Nanobody variants against an ArsR family regulator

The target was an ArsR family transcriptional regulator from Thermoprotei.

Target sequence: MSREQNTEKKLSLKVVYEDPDVVVLRAPNEDQLMEILKNLLKDKPMSVKELHSYLSGLASEDKIRRALTKLVNEGKVYVMNDGKYVIVGLE

Starting nanobody, numbered sequentially along the chain: QLQLVESGGGLVQAGGSLRLSCTASGSANEMGWFRQGPGKEREFVAVINYDGSRTLYVDSVKGRFTISRDNAKNTLYLQMNSLKSEDTAVYYCAAILFGDYIVIHWGKGTRVTVSS

In silico complex, binder last:
Amino acid sequence: MSREQNTEKKLSLKVVYEDPDVVVLRAPNEDQLMEILKNLLKDKPMSVKELHSYLSGLASEDKIRRALTKLVNEGKVYVMNDGKYVIVGLE
Amino acid sequence: QLQLVESGGGLVQAGGSLRLSCTASGSANEMGWFRQGPGKEREFVAVINYDGSRTLYVDSVKGRFTISRDNAKNTLYLQMNSLKSEDTAVYYCAAILFGDYIVIHWGKGTRVTVSS
Repeated sequence: MSREQNTEKKLSLKVVYEDPDVVVLRAPNEDQLMEILKNLLKDKPMSVKELHSYLSGLASEDKIRRALTKLVNEGKVYVMNDGKYVIVGLE
Repeated sequence: QLQLVESGGGLVQAGGSLRLSCTASGSANEMGWFRQGPGKEREFVAVINYDGSRTLYVDSVKGRFTISRDNAKNTLYLQMNSLKSEDTAVYYCAAILFGDYIVIHWGKGTRVTVSS
């Protein structure tokens, strides 16, 4: 089972169609992506590049940046000086 | 029906180099390389955006692999230097289309074997 398939299951993404050559997924909306990012950040602080590595093929870097900005503006995530994002509060 | 054809795989000694190519029948927003080693899950290697301004690599290949694309030829490249036995895998080209749906097109793969 590929890493993308395991990530898809952990993130509750719905596969619409799949064959050996093509995978079609319903893209997460911004609220769903925000939840995915919070869950990833529960493990440790991560940069955009690190988060994108987990979500490669599932969300573009630009979409991740927009979702992180919204999480920061809502007070749910904090940006450290080294560019890593940290979830605010208790797990 | 986007078609992807990889080439450039083969047997190489550790420390050697290979250049993989992937020709696409059309354009895609992001293109990338994934690999699957024996008994392992397919893992991310590298991705590049349309104009090449942004690239991302898995940590294990940083400084050794370089992803690039030639949009006039609809061709994606992976220059692999300083190869290690851990790099032995089938390498798959991926073309990714983002929208309301995410569409990931996969190539058939090209085998890279790195001998000690």

All structures and binding outcomes here were computed, not measured.

The first variant combined R to F at position 54, in the binder's CDR2, with D to E at position 100, in CDR3. Predicted binding was stronger, and this became the parent sequence. R54 had formed salt bridges with target E61 and D62 but lay near the like charge of R65; F54 instead rested against the target's helical K49 and H52. Position 100 kept its backbone hydrogen bond to target A27. Binder E30 gained hydrogen bonds to target H52, S56 and G57, while binder T55 and L56 lost contacts with the helix. Neither replacement could be credited alone.

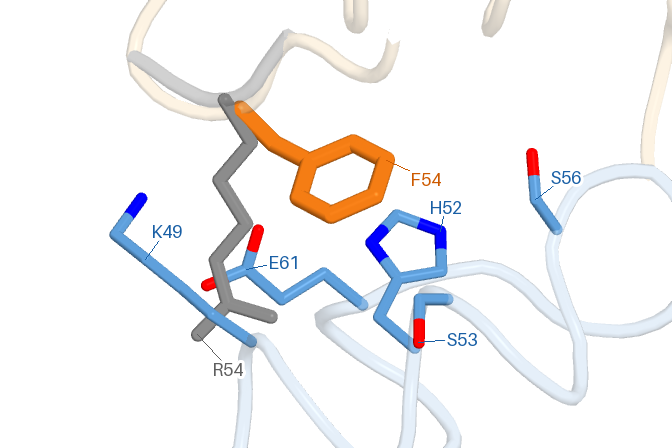
R to F at position 54, old binder overlaid on the new pose, with the old side chain gray, the new orange, and target K49, H52, S53, S56 and E61 blue. Each close-up shows one of several predicted models, with close polar atoms joined by dashes; only those that persist from model to model count as bonds in the text.

Y to W at position 101 was predicted to weaken binding. This CDR3 tyrosine had lain across target strand residues V16, V24 and R26. The variant had no reliable pose, but the larger indole may have fitted that surface poorly.

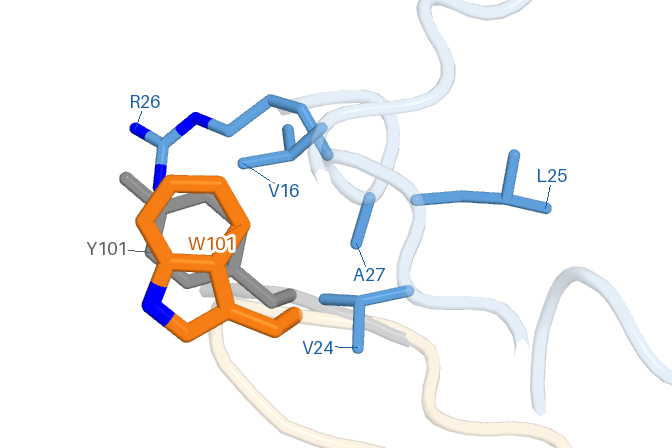
Y to W at position 101, beside target V16, V24 and R26.

With I to V at position 102, the modelled interface deteriorated sharply. I102 had paired its backbone with target L25 and nestled against L25, A27 and L58. The valine variant could not be placed confidently; since valine is only one carbon smaller, this hydrophobic patch probably needed close filling.

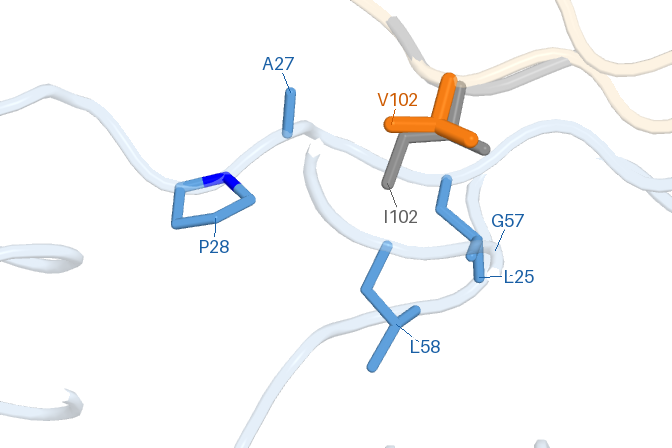
I to V at position 102, with target L25, A27 and L58.

L to Y at position 56, at the edge of CDR2, was expected to reduce affinity. Leucine had touched S53 on the target helix. No dependable structure emerged for tyrosine, whose long ring may have been hard to accommodate there.

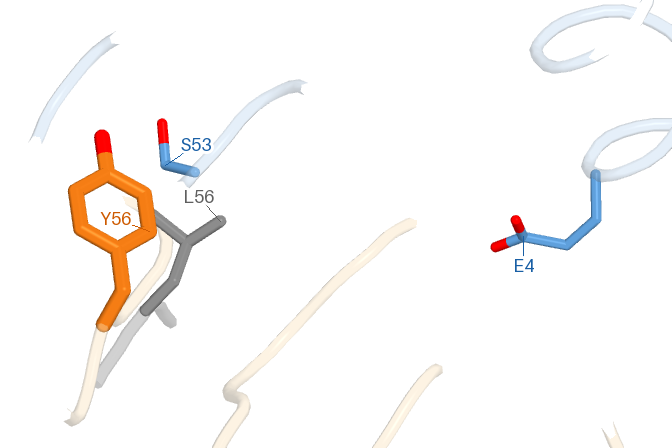
L to Y at position 56, near target E4 and S53.

The next variant paired L to Y at position 56 with I to P at position 102. Predicted binding was much weaker, and the pose was uncertain. Proline lacks an amide hydrogen, so it could have disrupted the backbone pairing with target L25 as well as isoleucine's packing. The tyrosine had already been unfavorable alone, and proline plausibly added to that cost.

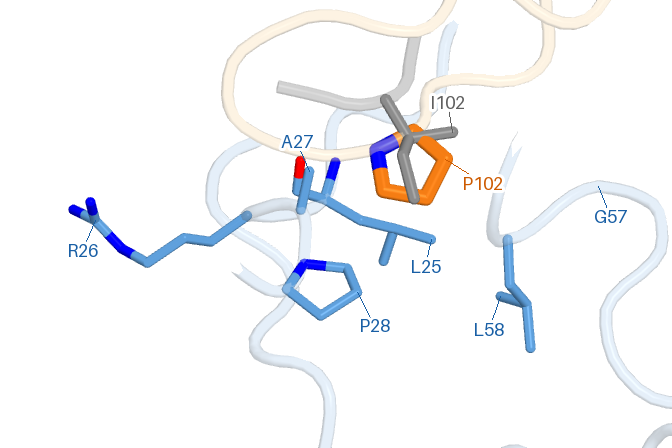
I to P at position 102, overlaid on the parent's pose, with target L25, A27 and L58.

F to T at position 98 together with H to Y at position 105, both in CDR3, was predicted to weaken binding. F98 had covered the target loop from G57 to S60, whereas H105 had only grazed target D21 and V22. Lost hydrophobic coverage was a plausible cause, but the variant had no trustworthy pose and the two effects could not be separated.

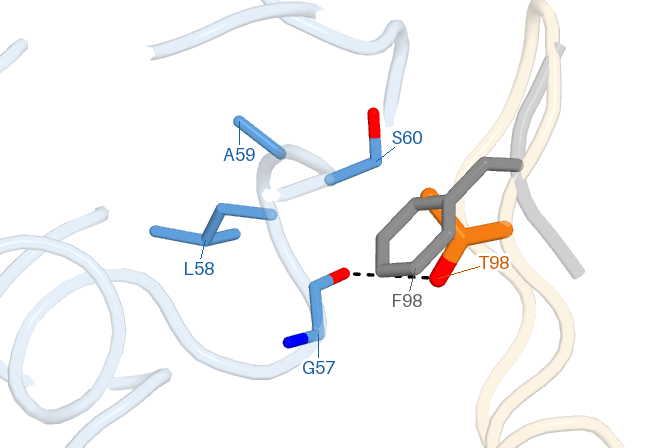
F to T at position 98, beside target G57, L58, A59 and S60.

A variant with F to L at position 98 was predicted to bind more tightly and became the parent sequence. Leucine covered the same target loop, G57 to S60. Binder F54 gained packing against target S53 and S56, and binder E30 against S56, while binder L56 lost touch with S53. A smaller, still hydrophobic side chain may have let these other residues settle closer.

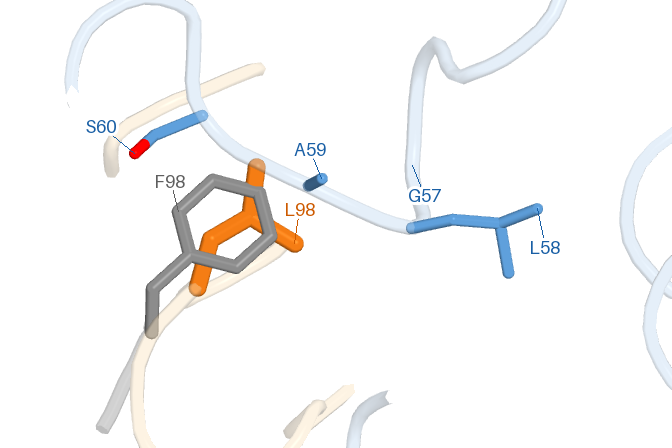
F to L at position 98, beside target G57, L58, A59 and S60.

I to H at position 104 was expected to reduce affinity greatly. I104 had made a backbone hydrogen bond with target strand residue V23, and the variant could not be positioned reliably. That contact alone did not explain the result, though isoleucine's preference for strand conformations may have supported the pairing.

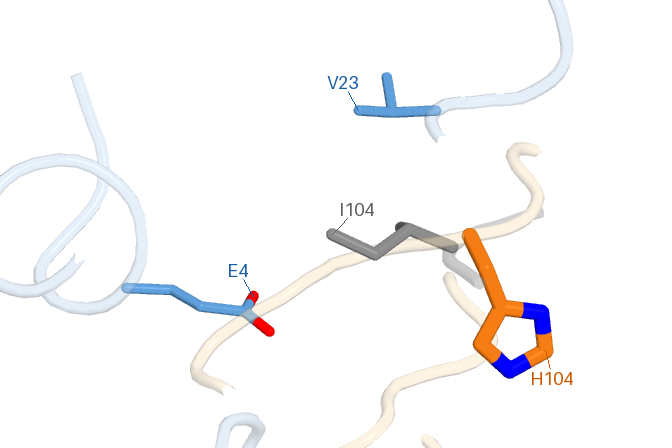
I to H at position 104, overlaid on the parent's pose, with target E4 and V23.

Predicted binding was far weaker with I to T at position 102. No convincing pose was obtained. Threonine keeps isoleucine's branching but is shorter and polar, a likely mismatch for target L25, A27 and L58. As with valine, branching alone appeared insufficient.

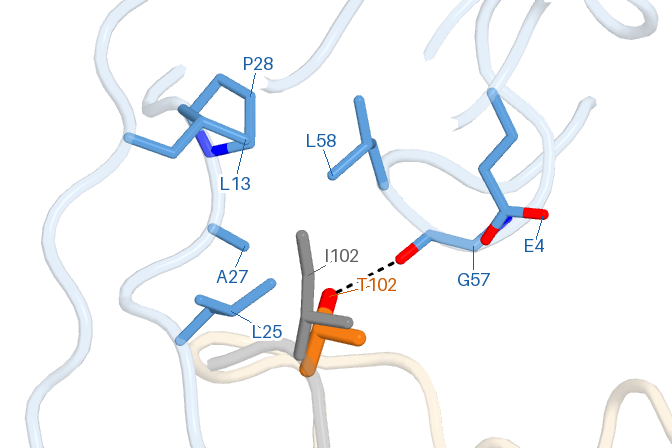
I to T at position 102, with target L13, L25, A27 and L58.

With I to S at position 96, early in CDR3, the modelled interface improved, and the replacement was kept. Serine preserved the contact with target G57 and added a hydrogen bond to its backbone, which is accessible because glycine has no side chain. That bond probably helped, although other contacts also shifted. Binder E30, R42 and F44 gained contacts with target G57, Q5 and R3, respectively, while E30 and F54 lost theirs with target S56.

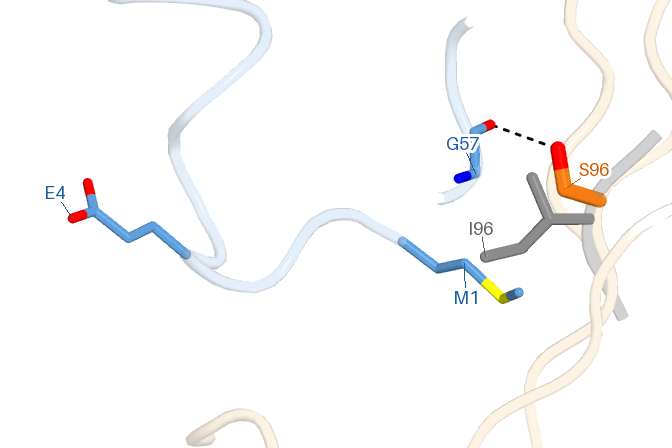
I to S at position 96, near target M1, E4 and G57.

L to H at position 56 was predicted to strengthen binding and joined the parent sequence. Leucine had by then been lying against target R3 and S53, and histidine did the same, so the contacts did not explain the gain. A polar ring more compact than tyrosine's may have suited these polar neighbors.

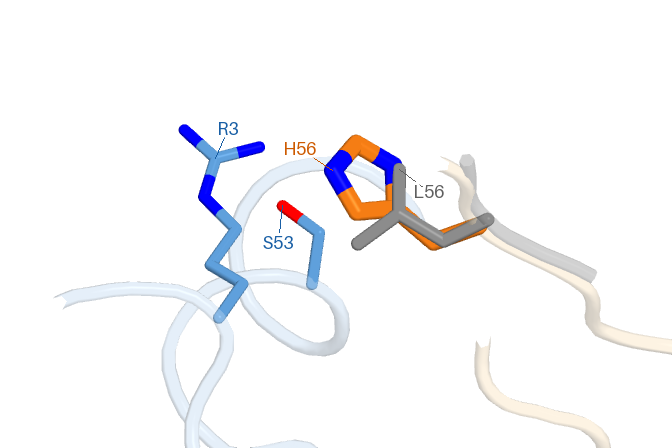
L to H at position 56, with target R3 and S53.

The variant with M to V at position 31, at the end of CDR1, was predicted to bind far more weakly. Both residues only brushed target M1, and the one contact lost was between binder L98 and target A59. This seemed too little to account for the result; methionine may have supported the binding loops from within the nanobody.

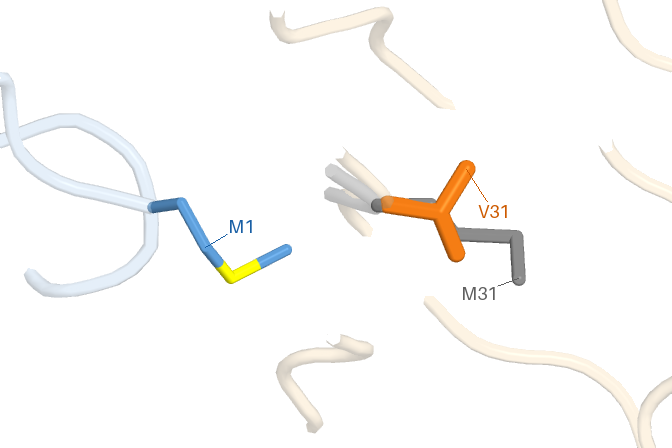
M to V at position 31, near target M1.

E to R at position 30, in CDR1, made predicted binding much weaker. The glutamate had hydrogen-bonded to target H52 and the backbone of G57, and rested against G57. The variant's placement was unresolved, but a longer, positive side chain that donates hydrogen bonds was unlikely to substitute for a carboxylate that accepts them.

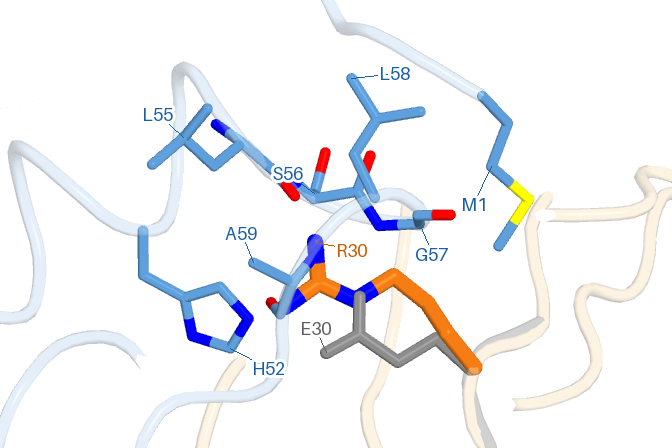
E to R at position 30, overlaid on the parent's pose, with target H52, S56 and G57.

For E to D at position 30, the modelled interface deteriorated markedly. Aspartate kept both the packing and the hydrogen bond with target G57 but lost the bond to H52, and binder L98 lost contact with target A59. Because the charge was unchanged, glutamate's extra reach appeared to matter.

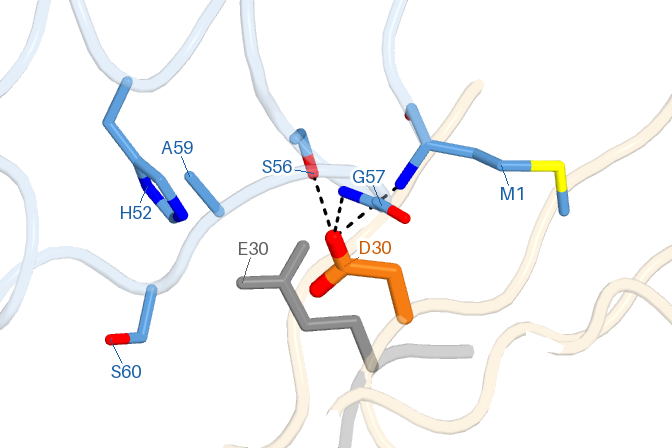
E to D at position 30, with target H52, G57 and A59.

E to S at position 30 was expected to reduce affinity substantially. The variant gave no reliable pose. Serine is uncharged and shorter still than aspartate, so it probably could not span target H52 and G57 as glutamate had.

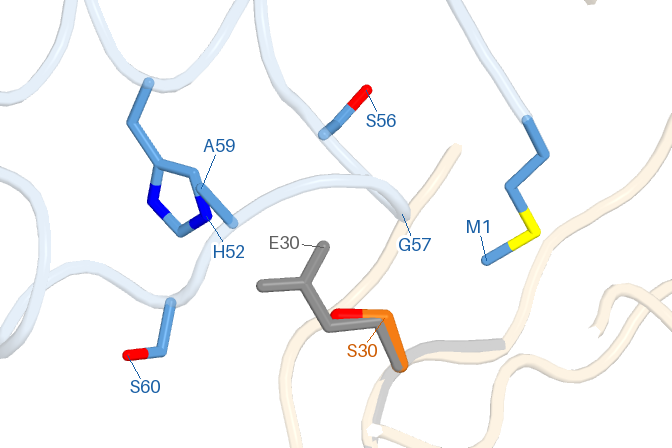
E to S at position 30, overlaid on the parent's pose, with target H52, S56 and G57.

S to H at position 96 was predicted to weaken binding severely. Serine had sat against target G57, bonded to its backbone. Histidine's contacts could not be assigned with confidence, but its rigid ring may have lost that bond and crowded a site that had accommodated isoleucine.

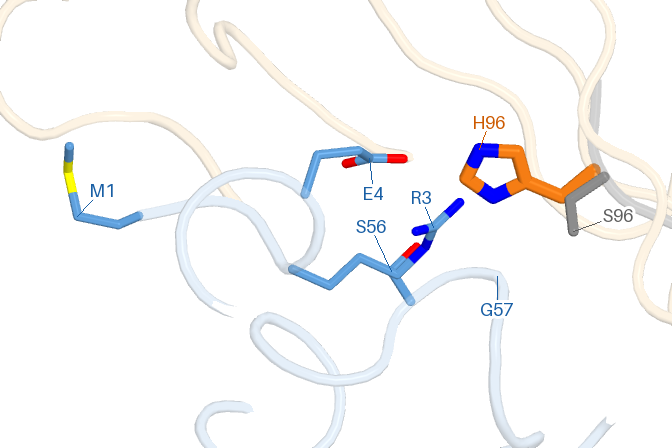
S to H at position 96, near target M1, S56 and G57.

With G to S at position 99, predicted binding was far weaker. This CDR3 glycine had made only a glancing contact with target A27, and the variant's pose was uncertain, so contacts offered little explanation. The loop may have relied on backbone angles that glycine adopts most easily.

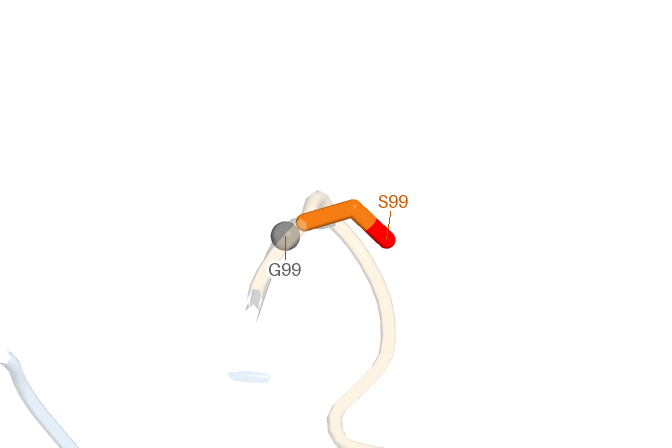
G to S at position 99, with no target residue close enough to be drawn.

A variant combining G to N at position 99 with E to R at position 100 was predicted to bind much more weakly. E100 had bonded through its backbone to target A27, and no dependable arrangement was found for the variant. Losing glycine may again have strained the loop, but the charge reversal could also have contributed.

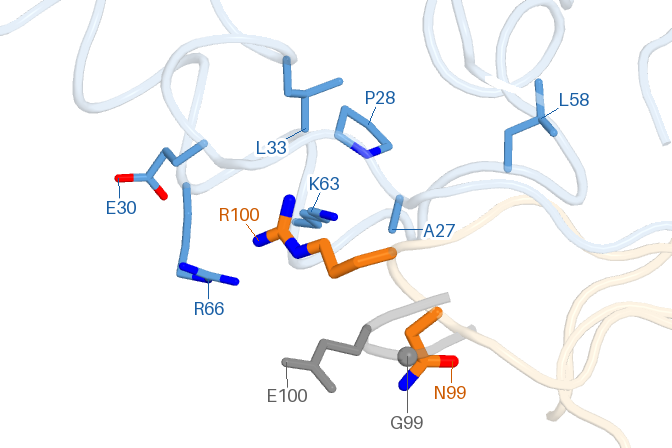
G to N at position 99 and E to R at position 100, overlaid on the parent's pose, with target A27, P28, K63 and R66.

The best design overall carried R to F at position 54, L to H at position 56, I to S at position 96, F to L at position 98 and D to E at position 100. It was predicted to bind far more tightly than the starting nanobody, and its interface was modelled with confidence.

Final sequence: QLQLVESGGGLVQAGGSLRLSCTASGSANEMGWFRQGPGKEREFVAVINYDGSFTHYVDSVKGRFTISRDNAKNTLYLQMNSLKSEDTAVYYCAASLLGEYIVIHWGKGTRVTVSS

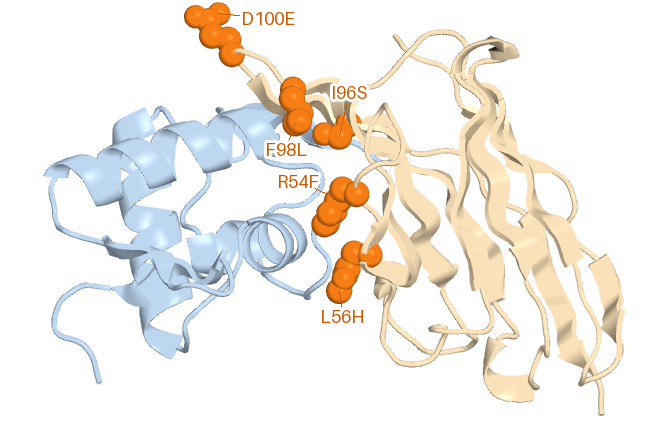
The whole final complex, with the target pale blue, the binder pale orange and side chains that differ from the start as orange spheres.

The predictions favored a binder whose CDR3 ran along the target's strand, with the backbones of binder positions 100, 102, 104 and 106 bonded to target A27, L25, V23 and D21, respectively. They preferred isoleucine at 102, against target L25, A27 and L58, isoleucine at 104, and tyrosine at 101, across target V16, V24 and R26. At the target's G57 to S60 loop, they favored a medium-sized hydrophobic leucine at 98, a small hydrogen-bonding serine at 96, and a glutamate at 30 long enough to reach both G57 and H52. The target helix was met by histidine at 56 and phenylalanine at 54, although the latter was tested only together with glutamate at 100.

The predictions argued against shorter or more polar residues or proline at 102, histidine at 96 or 104, tyrosine at 56, tryptophan at 101, and shortening or reversing the charge at 30. They also favored keeping binder M31 and G99, even though both scarcely met the target.